Designing a minibinder against a bacterial mRNA interferase

The binder covers a surface of this mRNA interferase made up of a helix face with both acidic and nonpolar side chains, a neighbouring stretch of short helix, loop and strand, and the C-terminal tail. It is a 90-residue minibinder and meets the target mainly through its β-strands.

Target sequence: MSDETPTRGEVWLVRLPRAVGAELQRDRPAVVVSSPAFDTSLVRIIVPLTTWQSDFSERFNKFLIPVTDRNGLQADSAADFLQVRSVSTERLMRRVGVLRADEVEEIVAGIVIAIDYRA

Starting binder sequence: GEKTRVFFDGDSRLEVTLERLSETRLRVTAKVTYPDPALGTQEIRAEPKEIPANSQAIFVMERFAAQVNANVKAKGELEPKALLHEPYKR

Predicted starting complex, target first:
């Protein structure tokens, strides 16, 4: 179990359960997007990542995250913001890096559009 | 290089410009033109964003949001794809 508190913007290796249909599963990186106001909670809101594929540029639910020296990714990845979910902090195995703040803002904007939020 | 394309959502018009800054980075500009019953034709221009090639930028422009895929095809051809949303109508 990690002794670090997962916080917004961090990339963590997450253990996802066996899935149905198009749901992402298996151990994979994910970015924490939940507000720091919930840092004492036993759950986090995350967006799982998958390896980037060239046809994702034709989709509106995939946000490209290139490998950087800070984000801990092994390959250019897609944040699939339709796959946003709540997970127990017990599923967050270890921190591998951090995204840029502007990348987190774009992913969250994608979620806002995906849930059809109207102010 | 630079490429401009136009996208529509009803009577609202989104104009997207992609500008190549480097092999891996683009500047994205978005402008919405729309009719207002009281004020006539209105225009909102978003702050430009610099993003990786083949990434998405999302612009919030008052009551509009635009998702812009800043696509770069073979031989460097710029091919924007975009959706214009009006999630909050006045």
């Amino acid at each position: 179990m990690s002794d670090e508190t997962p916080t917004r913007g961090e990339v963590w290796l997450v253990r996802l359960p066996r899935a149905v249909g198009a749901e992402l599963q298996r151990d994979r990186p994910a970015v924490v997007v939940s507000s720091p106001a919930f840092d004492t909670s036993l759950v986090r809101i995350i967006v799982p990542l998958t390896t980037w594929q060239s046809d994702f540029s034709e989709r509106f639910n995939k946000f490209l995250i290139p490998v950087t020296d800070r984000n801990g990714l092994q390959a250019d990845s897609a944040a699939d913001f339709l796959q946003v979910r709540s997970v127990s902090t017990e599923r967050l195995m270890r921190r591998v890096g951090v995204l840029r703040a502007d990348e987190v803002e774009e992913i969250v904007a994608g979620i806002v559009i995906a849930i059809d939020y109207r102010a | 290089g630079e490429k401009t394309r136009v996208f529509f959502d009803g009577d609202s018009r989104l104009e997207v410009t992609l500008e190549r800054l480097s092999e891996t980075r683009l500047r994205v500009t978005a402008k919405v033109t729309y009719p207002d019953p009281a004020l006539g034709t209105q225009e909102i221009r978003a702050e430009p964003k610099e993003i990786p090639a083949n990434s998405q930028a999302i612009f919030v422009m008052e009551r509009f949001a635009a998702q812009v895929n800043a696509n770069v095809k073979a031989k460097g051809e710029l091919e924007p794809k975009a959706l214009l949303h009006e999630p909050y109508k006045r």

All structures and shifts in binding described here are computed, and no measurement confirms them. Each step alters the current lead, the best design so far, and is compared with it.

Step 1. What does N69Y/A82G, in binder strands 7 and 8, do to the starting design?

Result: Predicted affinity falls sharply, and the variant cannot be placed reliably on the target. Binder N69 hydrogen-bonds to the backbone of target S57 and R59 and rests against F60, which binder A82 only grazes. Tyrosine probably cannot reproduce the small amide's bonds, though glycine may also loosen the strand.

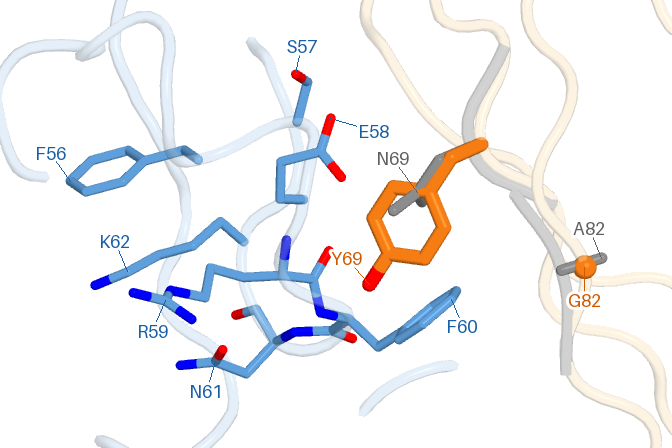
N69Y/A82G laid onto the earlier pose near target S57, R59 and F60, with old side chains gray, new ones orange and target residues blue. The close-ups each come from a single predicted structure, whose polar contacts are dashed; a bond that most other predictions lack is treated as absent in the text.

Step 2. How does I58Y, in binder strand 6, fare?

Result: The predicted effect is strongly negative, with no dependable binding pose. Binder I58 lies against target A109 and I113, and its backbone hydrogen-bonds to E106. A long ring tipped with a hydroxyl may fit poorly against this helix face.

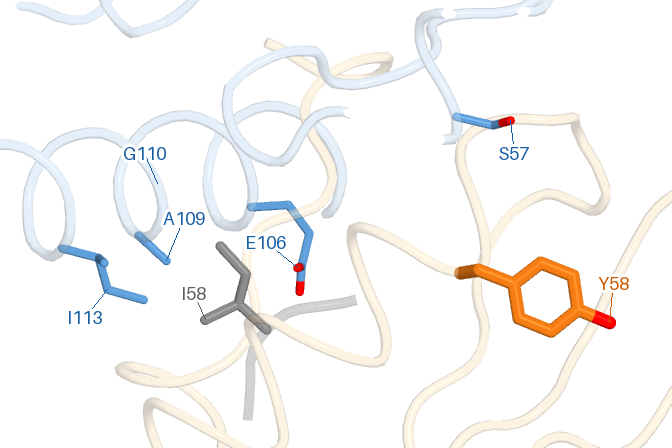
I58Y laid onto the earlier pose near target E106, A109, G110 and I113.

Step 3. What follows from A53K/Y88F, both in binder loops?

Result: The modelled interface deteriorates badly, and the binder's position becomes uncertain. In the lead, binder A53 just brushes target L64, while binder Y88 lies against target A119. A long, charged lysine may be awkward beside leucine, but its effect cannot be separated from the loss of the tyrosine hydroxyl.

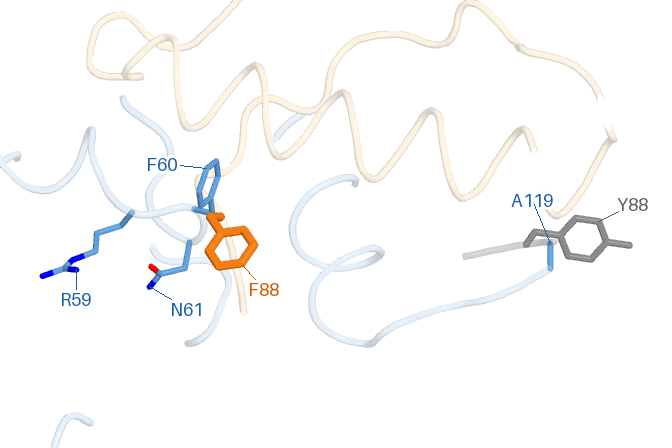
Y88F laid onto the earlier pose, with target R59, F60, N61 and A119.

Step 4. What happens with Q56W/K81Y, in binder strands 6 and 8?

Result: The pair is expected to reduce affinity greatly, and no trustworthy pose emerges. Binder Q56 hydrogen-bonds to the backbone of target F60. Binder K81 makes both a salt bridge with target E58 and a hydrogen bond to its backbone. The aromatic replacements remove a charge and add bulk, and either could be responsible.

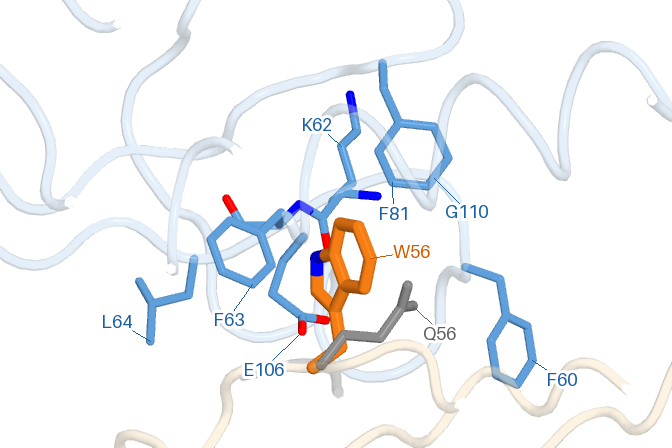
Q56W laid onto the earlier pose near target F60, F63, L64 and F81.

Step 5. What is the effect of the acidic pair S55D/P87E?

Result: Predicted affinity drops steeply, leaving the pose in doubt. Binder S55, in strand 6, touches target L64. Binder P87, in the final loop, leans on target R118 and bonds to it through its own backbone. One plausible cost is aspartate's charge beside a leucine, though the change at 87 may contribute.

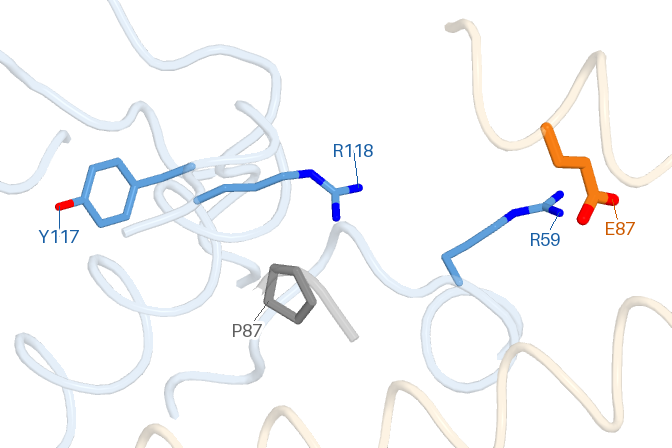
P87E laid onto the earlier pose near target R59, Y117 and R118.

Step 6. How does K73P/Y88Q compare with the lead?

Result: The predicted effect is negative, and the modelled placement is unreliable. Binder K73, in strand 7, forms a salt bridge with target E58. Proline cannot make that bridge and lacks the backbone NH used in strand pairing, which may explain the decline. Glutamine also replaces the binder ring that met target A119, so the cause is unresolved.

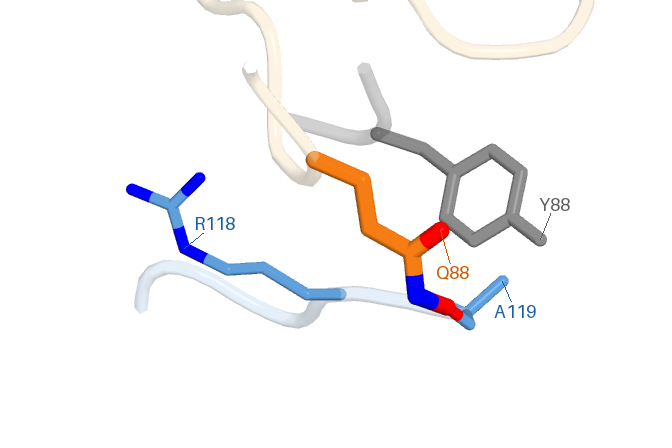
Y88Q beside target R118 and A119.

Step 7. What comes of Q56L/P87Q?

Result: The modelled interface deteriorates severely, with no credible pose. Leucine's side chain cannot make binder Q56's hydrogen bond to the backbone of target F60, and glutamine removes the proline ring beside target R118. Both replacements of Q56 accompany large predicted losses, suggesting that the amide is useful, but neither is tested alone.

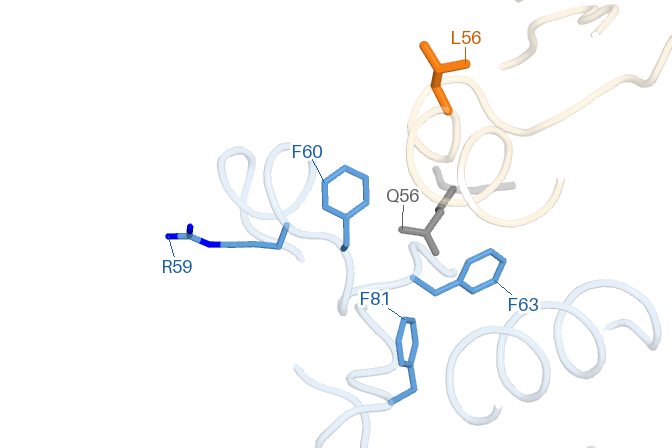
Q56L laid onto the earlier pose near target F60, F63 and F81.

Step 8. What does Q67Y do in binder strand 7?

Result: This change is expected to reduce affinity, and the pose is uncertain. Binder Q67 touches target F60 and I113 and hydrogen-bonds to the F60 backbone. Those side chains are nonpolar, but a large, rigid tyrosine may be the wrong shape for the space beside them.

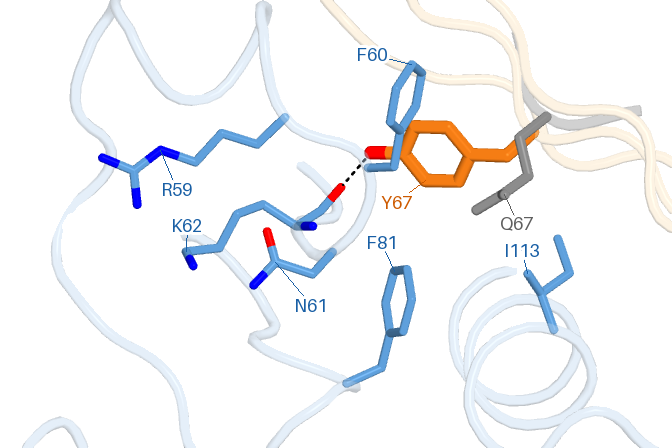
Q67Y near target F60, F81 and I113.

Step 9. And A65V, in the same strand?

Result: Predicted affinity rises, and A65V becomes the current lead. Alanine reaches only target I113, whereas valine meets A109 as well. Its extra methyl groups probably fill space against the helix, and its branched shape suits a strand. Elsewhere, binder I58 gains contact with target E106, and binder H85 engages D116 and the Y117 backbone. Binder Q56 and P87 lose hydrogen bonds, and binder Q67 loses touch with target I113.

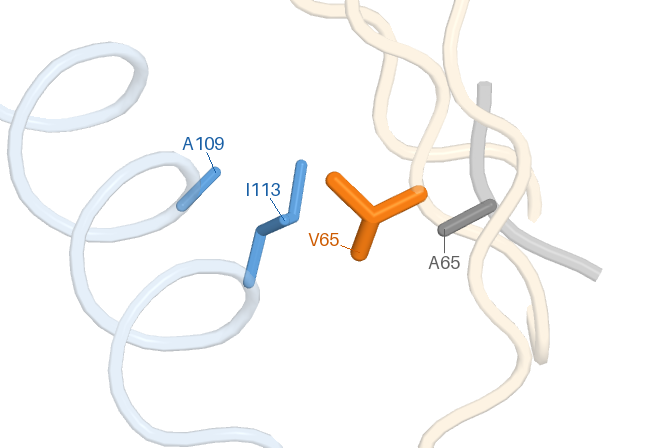
A65V beside target A109 and I113.

Step 10. What does S55T/Q67I do on top of A65V?

Result: The modelled interface improves greatly, and both changes are carried forward. Binder T55 keeps the contact with target L64 and adds W52. Binder I67 gives up glutamine's backbone hydrogen bond but nestles against target F60, F81 and I113. A compact hydrocarbon seems well suited to that cluster, although neither change can be credited alone.

Binder D9 also gains a salt bridge with target R118, and binder N71 bonds to the S57 backbone. Binder I58 loses contact with target F81 and A109, along with its bond to E106.

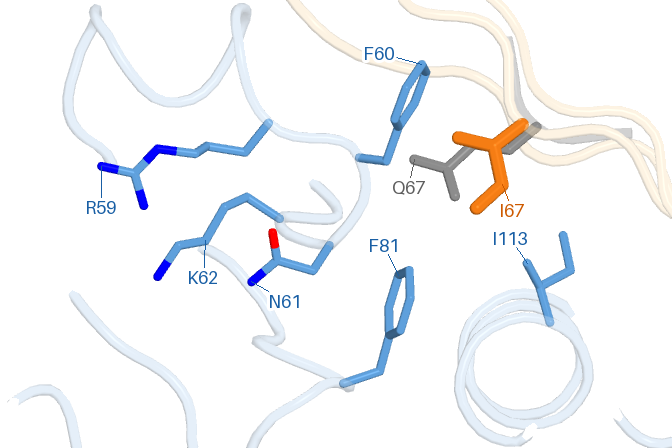
Q67I near target F60, F81 and I113.

Step 11. How does the new lead respond to I58V/A82L?

Result: Predicted affinity falls a long way, and no convincing pose is found. Binder I58 now lies against target F63 and E106, and the shorter valine may leave a gap. Alternatively, leucine may crowd the place where binder A82 skims target F60.

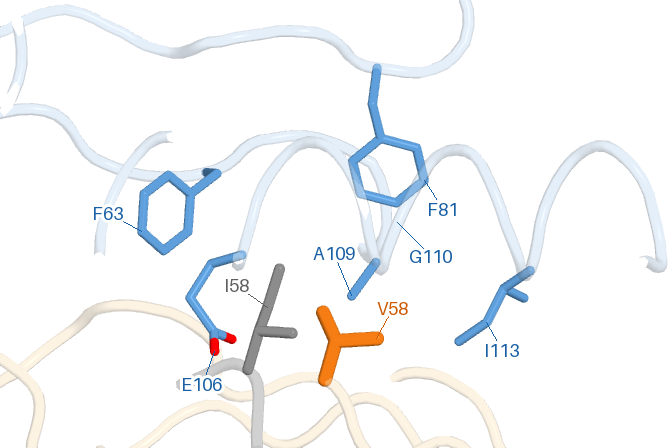
I58V near target F63, F81, E106 and A109.

Step 12. What is the effect of H85G, in binder strand 8?

Result: Predicted affinity is essentially unchanged, and the lead keeps its histidine. Binder H85 touches target I113, D116 and R118, with hydrogen bonds to R118 and the Y117 backbone. Glycine retains only a faint contact with I113. The contacts do not explain why losing so much costs so little.

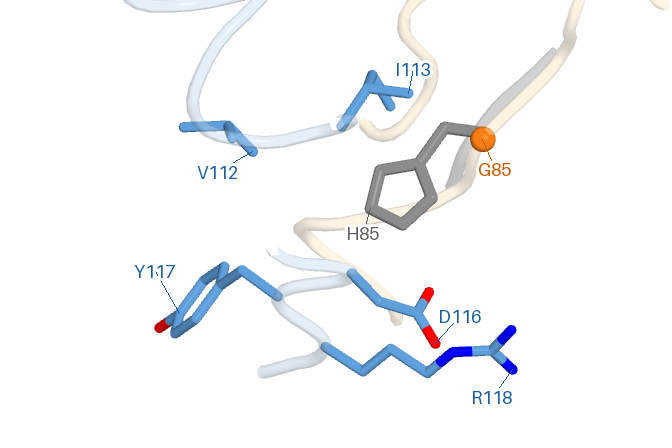
H85G near target I113, D116, Y117 and R118.

Step 13. What follows from V60I/Y88V?

Result: The predicted effect is positive, and the pair joins the current lead. In binder strand 6, V60 scarcely reaches target E105 and A109, while the longer isoleucine settles against both. Binder Y88 lies against target Y117 and A119, whereas valine only brushes A119. Closer packing against the helix is the likelier source of the gain, but the changes are not tested separately.

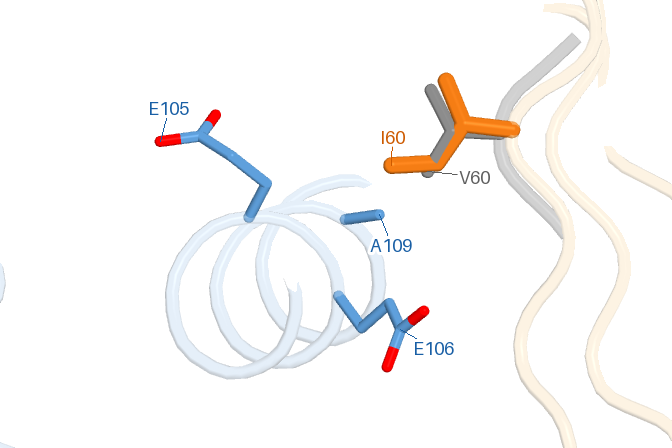
V60I beside target E105, E106 and A109.

Step 14. How does P87Y fare in the binder's final loop?

Result: The change is expected to enhance affinity and is kept. Tyrosine preserves the backbone-to-backbone hydrogen bond with target A119 but loses proline's contacts with V112 and Y117. The backbone of binder E86 gains a bond to target R118, and binder K89 meets A119, while binder P52 slips away from target L64.

The ring's own contacts do not explain the gain, which may come from a resettled loop. Glutamate and glutamine here came with other changes on the starting design, so they offer no clean comparison.

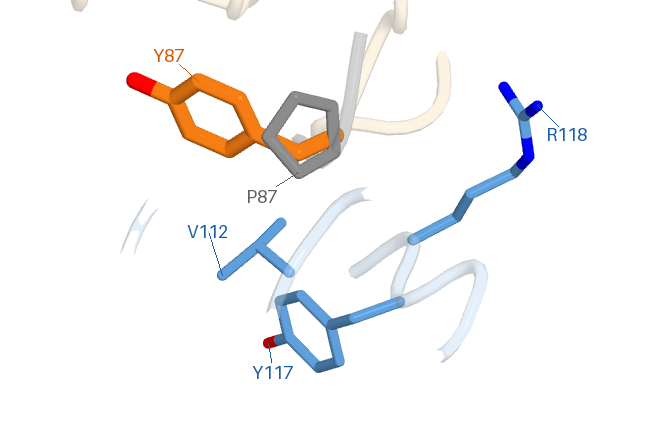
P87Y near target V112, Y117 and R118.

Step 15. What does I58F do to this lead?

Result: Predicted affinity falls. Phenylalanine keeps the contacts with target F63 and E106 and adds F81, A109 and G110. However, binder T55 loses target W52, and binder I67 loses target F81. The ring appears to gain contacts at its neighbours' expense. Taken with the tyrosine and valine variants, this suggests that isoleucine is close to the right size.

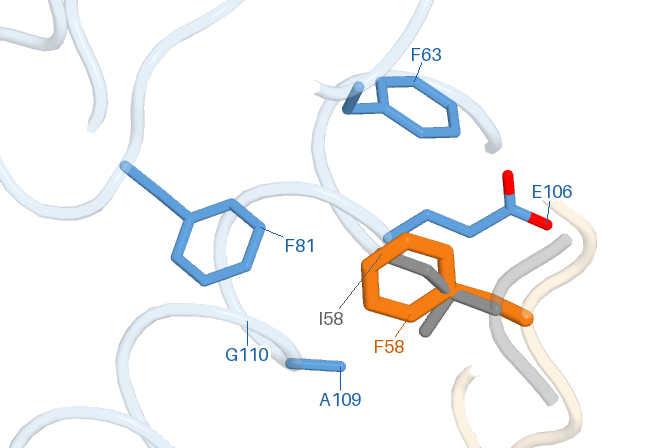
I58F near target F63, F81, E106, A109 and G110.

Step 16. What happens with T55F/K89W?

Result: The modelled interface deteriorates markedly. Binder F55 still touches target L64 but not W52, and binder W89 makes only glancing contact with target A119, where lysine lay closely. Binder Y87 picks up target V112 and Y117, but binder I60 loses target E106 and binder N71 loses its packing against S57. Either bulky ring may disturb the binder's seating.

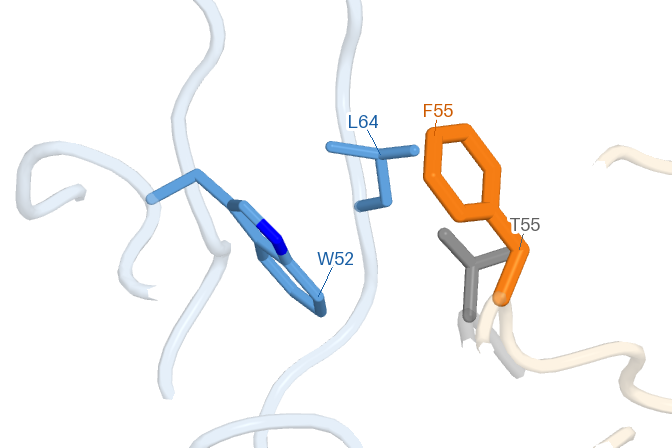
T55F beside target W52 and L64.

Step 17. What comes of P52I, in binder strand 5?

Result: The predicted effect is heavily negative, and the variant has no reliable pose. Binder P52 has only marginal contact with target L64, so the contacts do not account for the loss. Proline may instead help shape the backbone leading into strand 6.

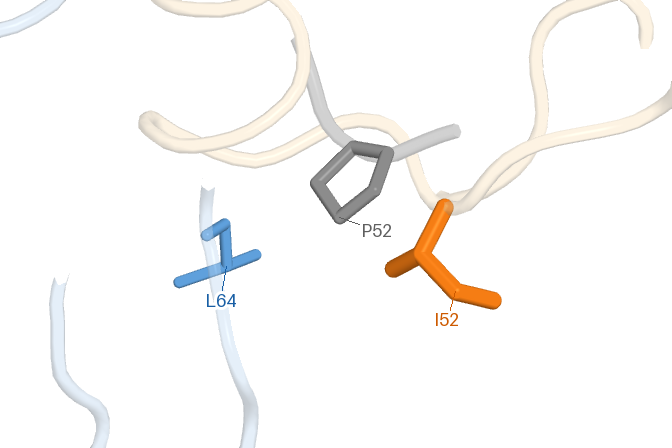
P52I laid onto the earlier pose beside target L64.

The best design is the lead from step 14, carrying S55T/V60I/A65V/Q67I/P87Y/Y88V. Its predicted affinity is far above that of the starting binder, and its interface is modelled with confidence.

Final binder sequence: GEKTRVFFDGDSRLEVTLERLSETRLRVTAKVTYPDPALGTQEIRAEPKEIPANTQAIFIMERFVAIVNANVKAKGELEPKALLHEYVKR

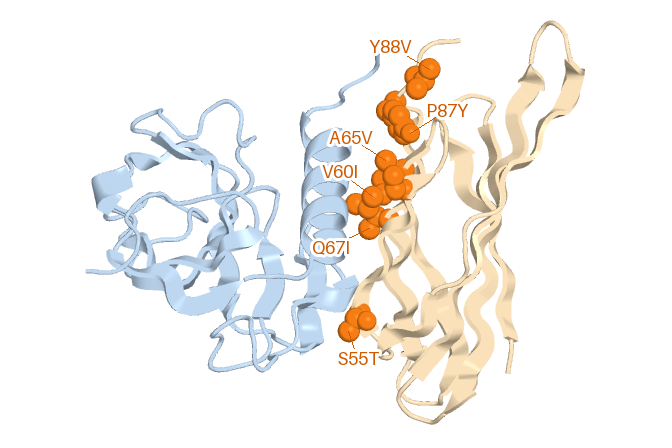
The final complex, with the target pale blue, the binder pale orange and side chains that differ from the start as orange spheres.

For this target, the predictions favor medium-sized, branched nonpolar side chains at the centre of the interface. Binder I58 meets target F63 and E106, I60 and V65 cover the helix around A109, and I67 sits against F60, F81 and I113. A small threonine at binder 55 reaches target W52 and L64.

Around that centre, they favor keeping the polar partners. Binder Q56, N69 and N71 bond to the target backbone at S57, R59 and F60, while binder D9, K49 and K81 pair with target R118, E106 and E58, respectively. The end of the target's tail is held largely through the backbone of binder E86 and Y87. Tyrosine is preferred to proline at binder 87, and the side chain at 85 appears dispensable.

The predictions argue against aromatic rings at binder 58, tyrosine at 67 and isoleucine in place of P52. More tentatively, because the evidence comes from paired changes, they discourage charge or bulk at binder 55 and the replacement of Q56, N69 or K81.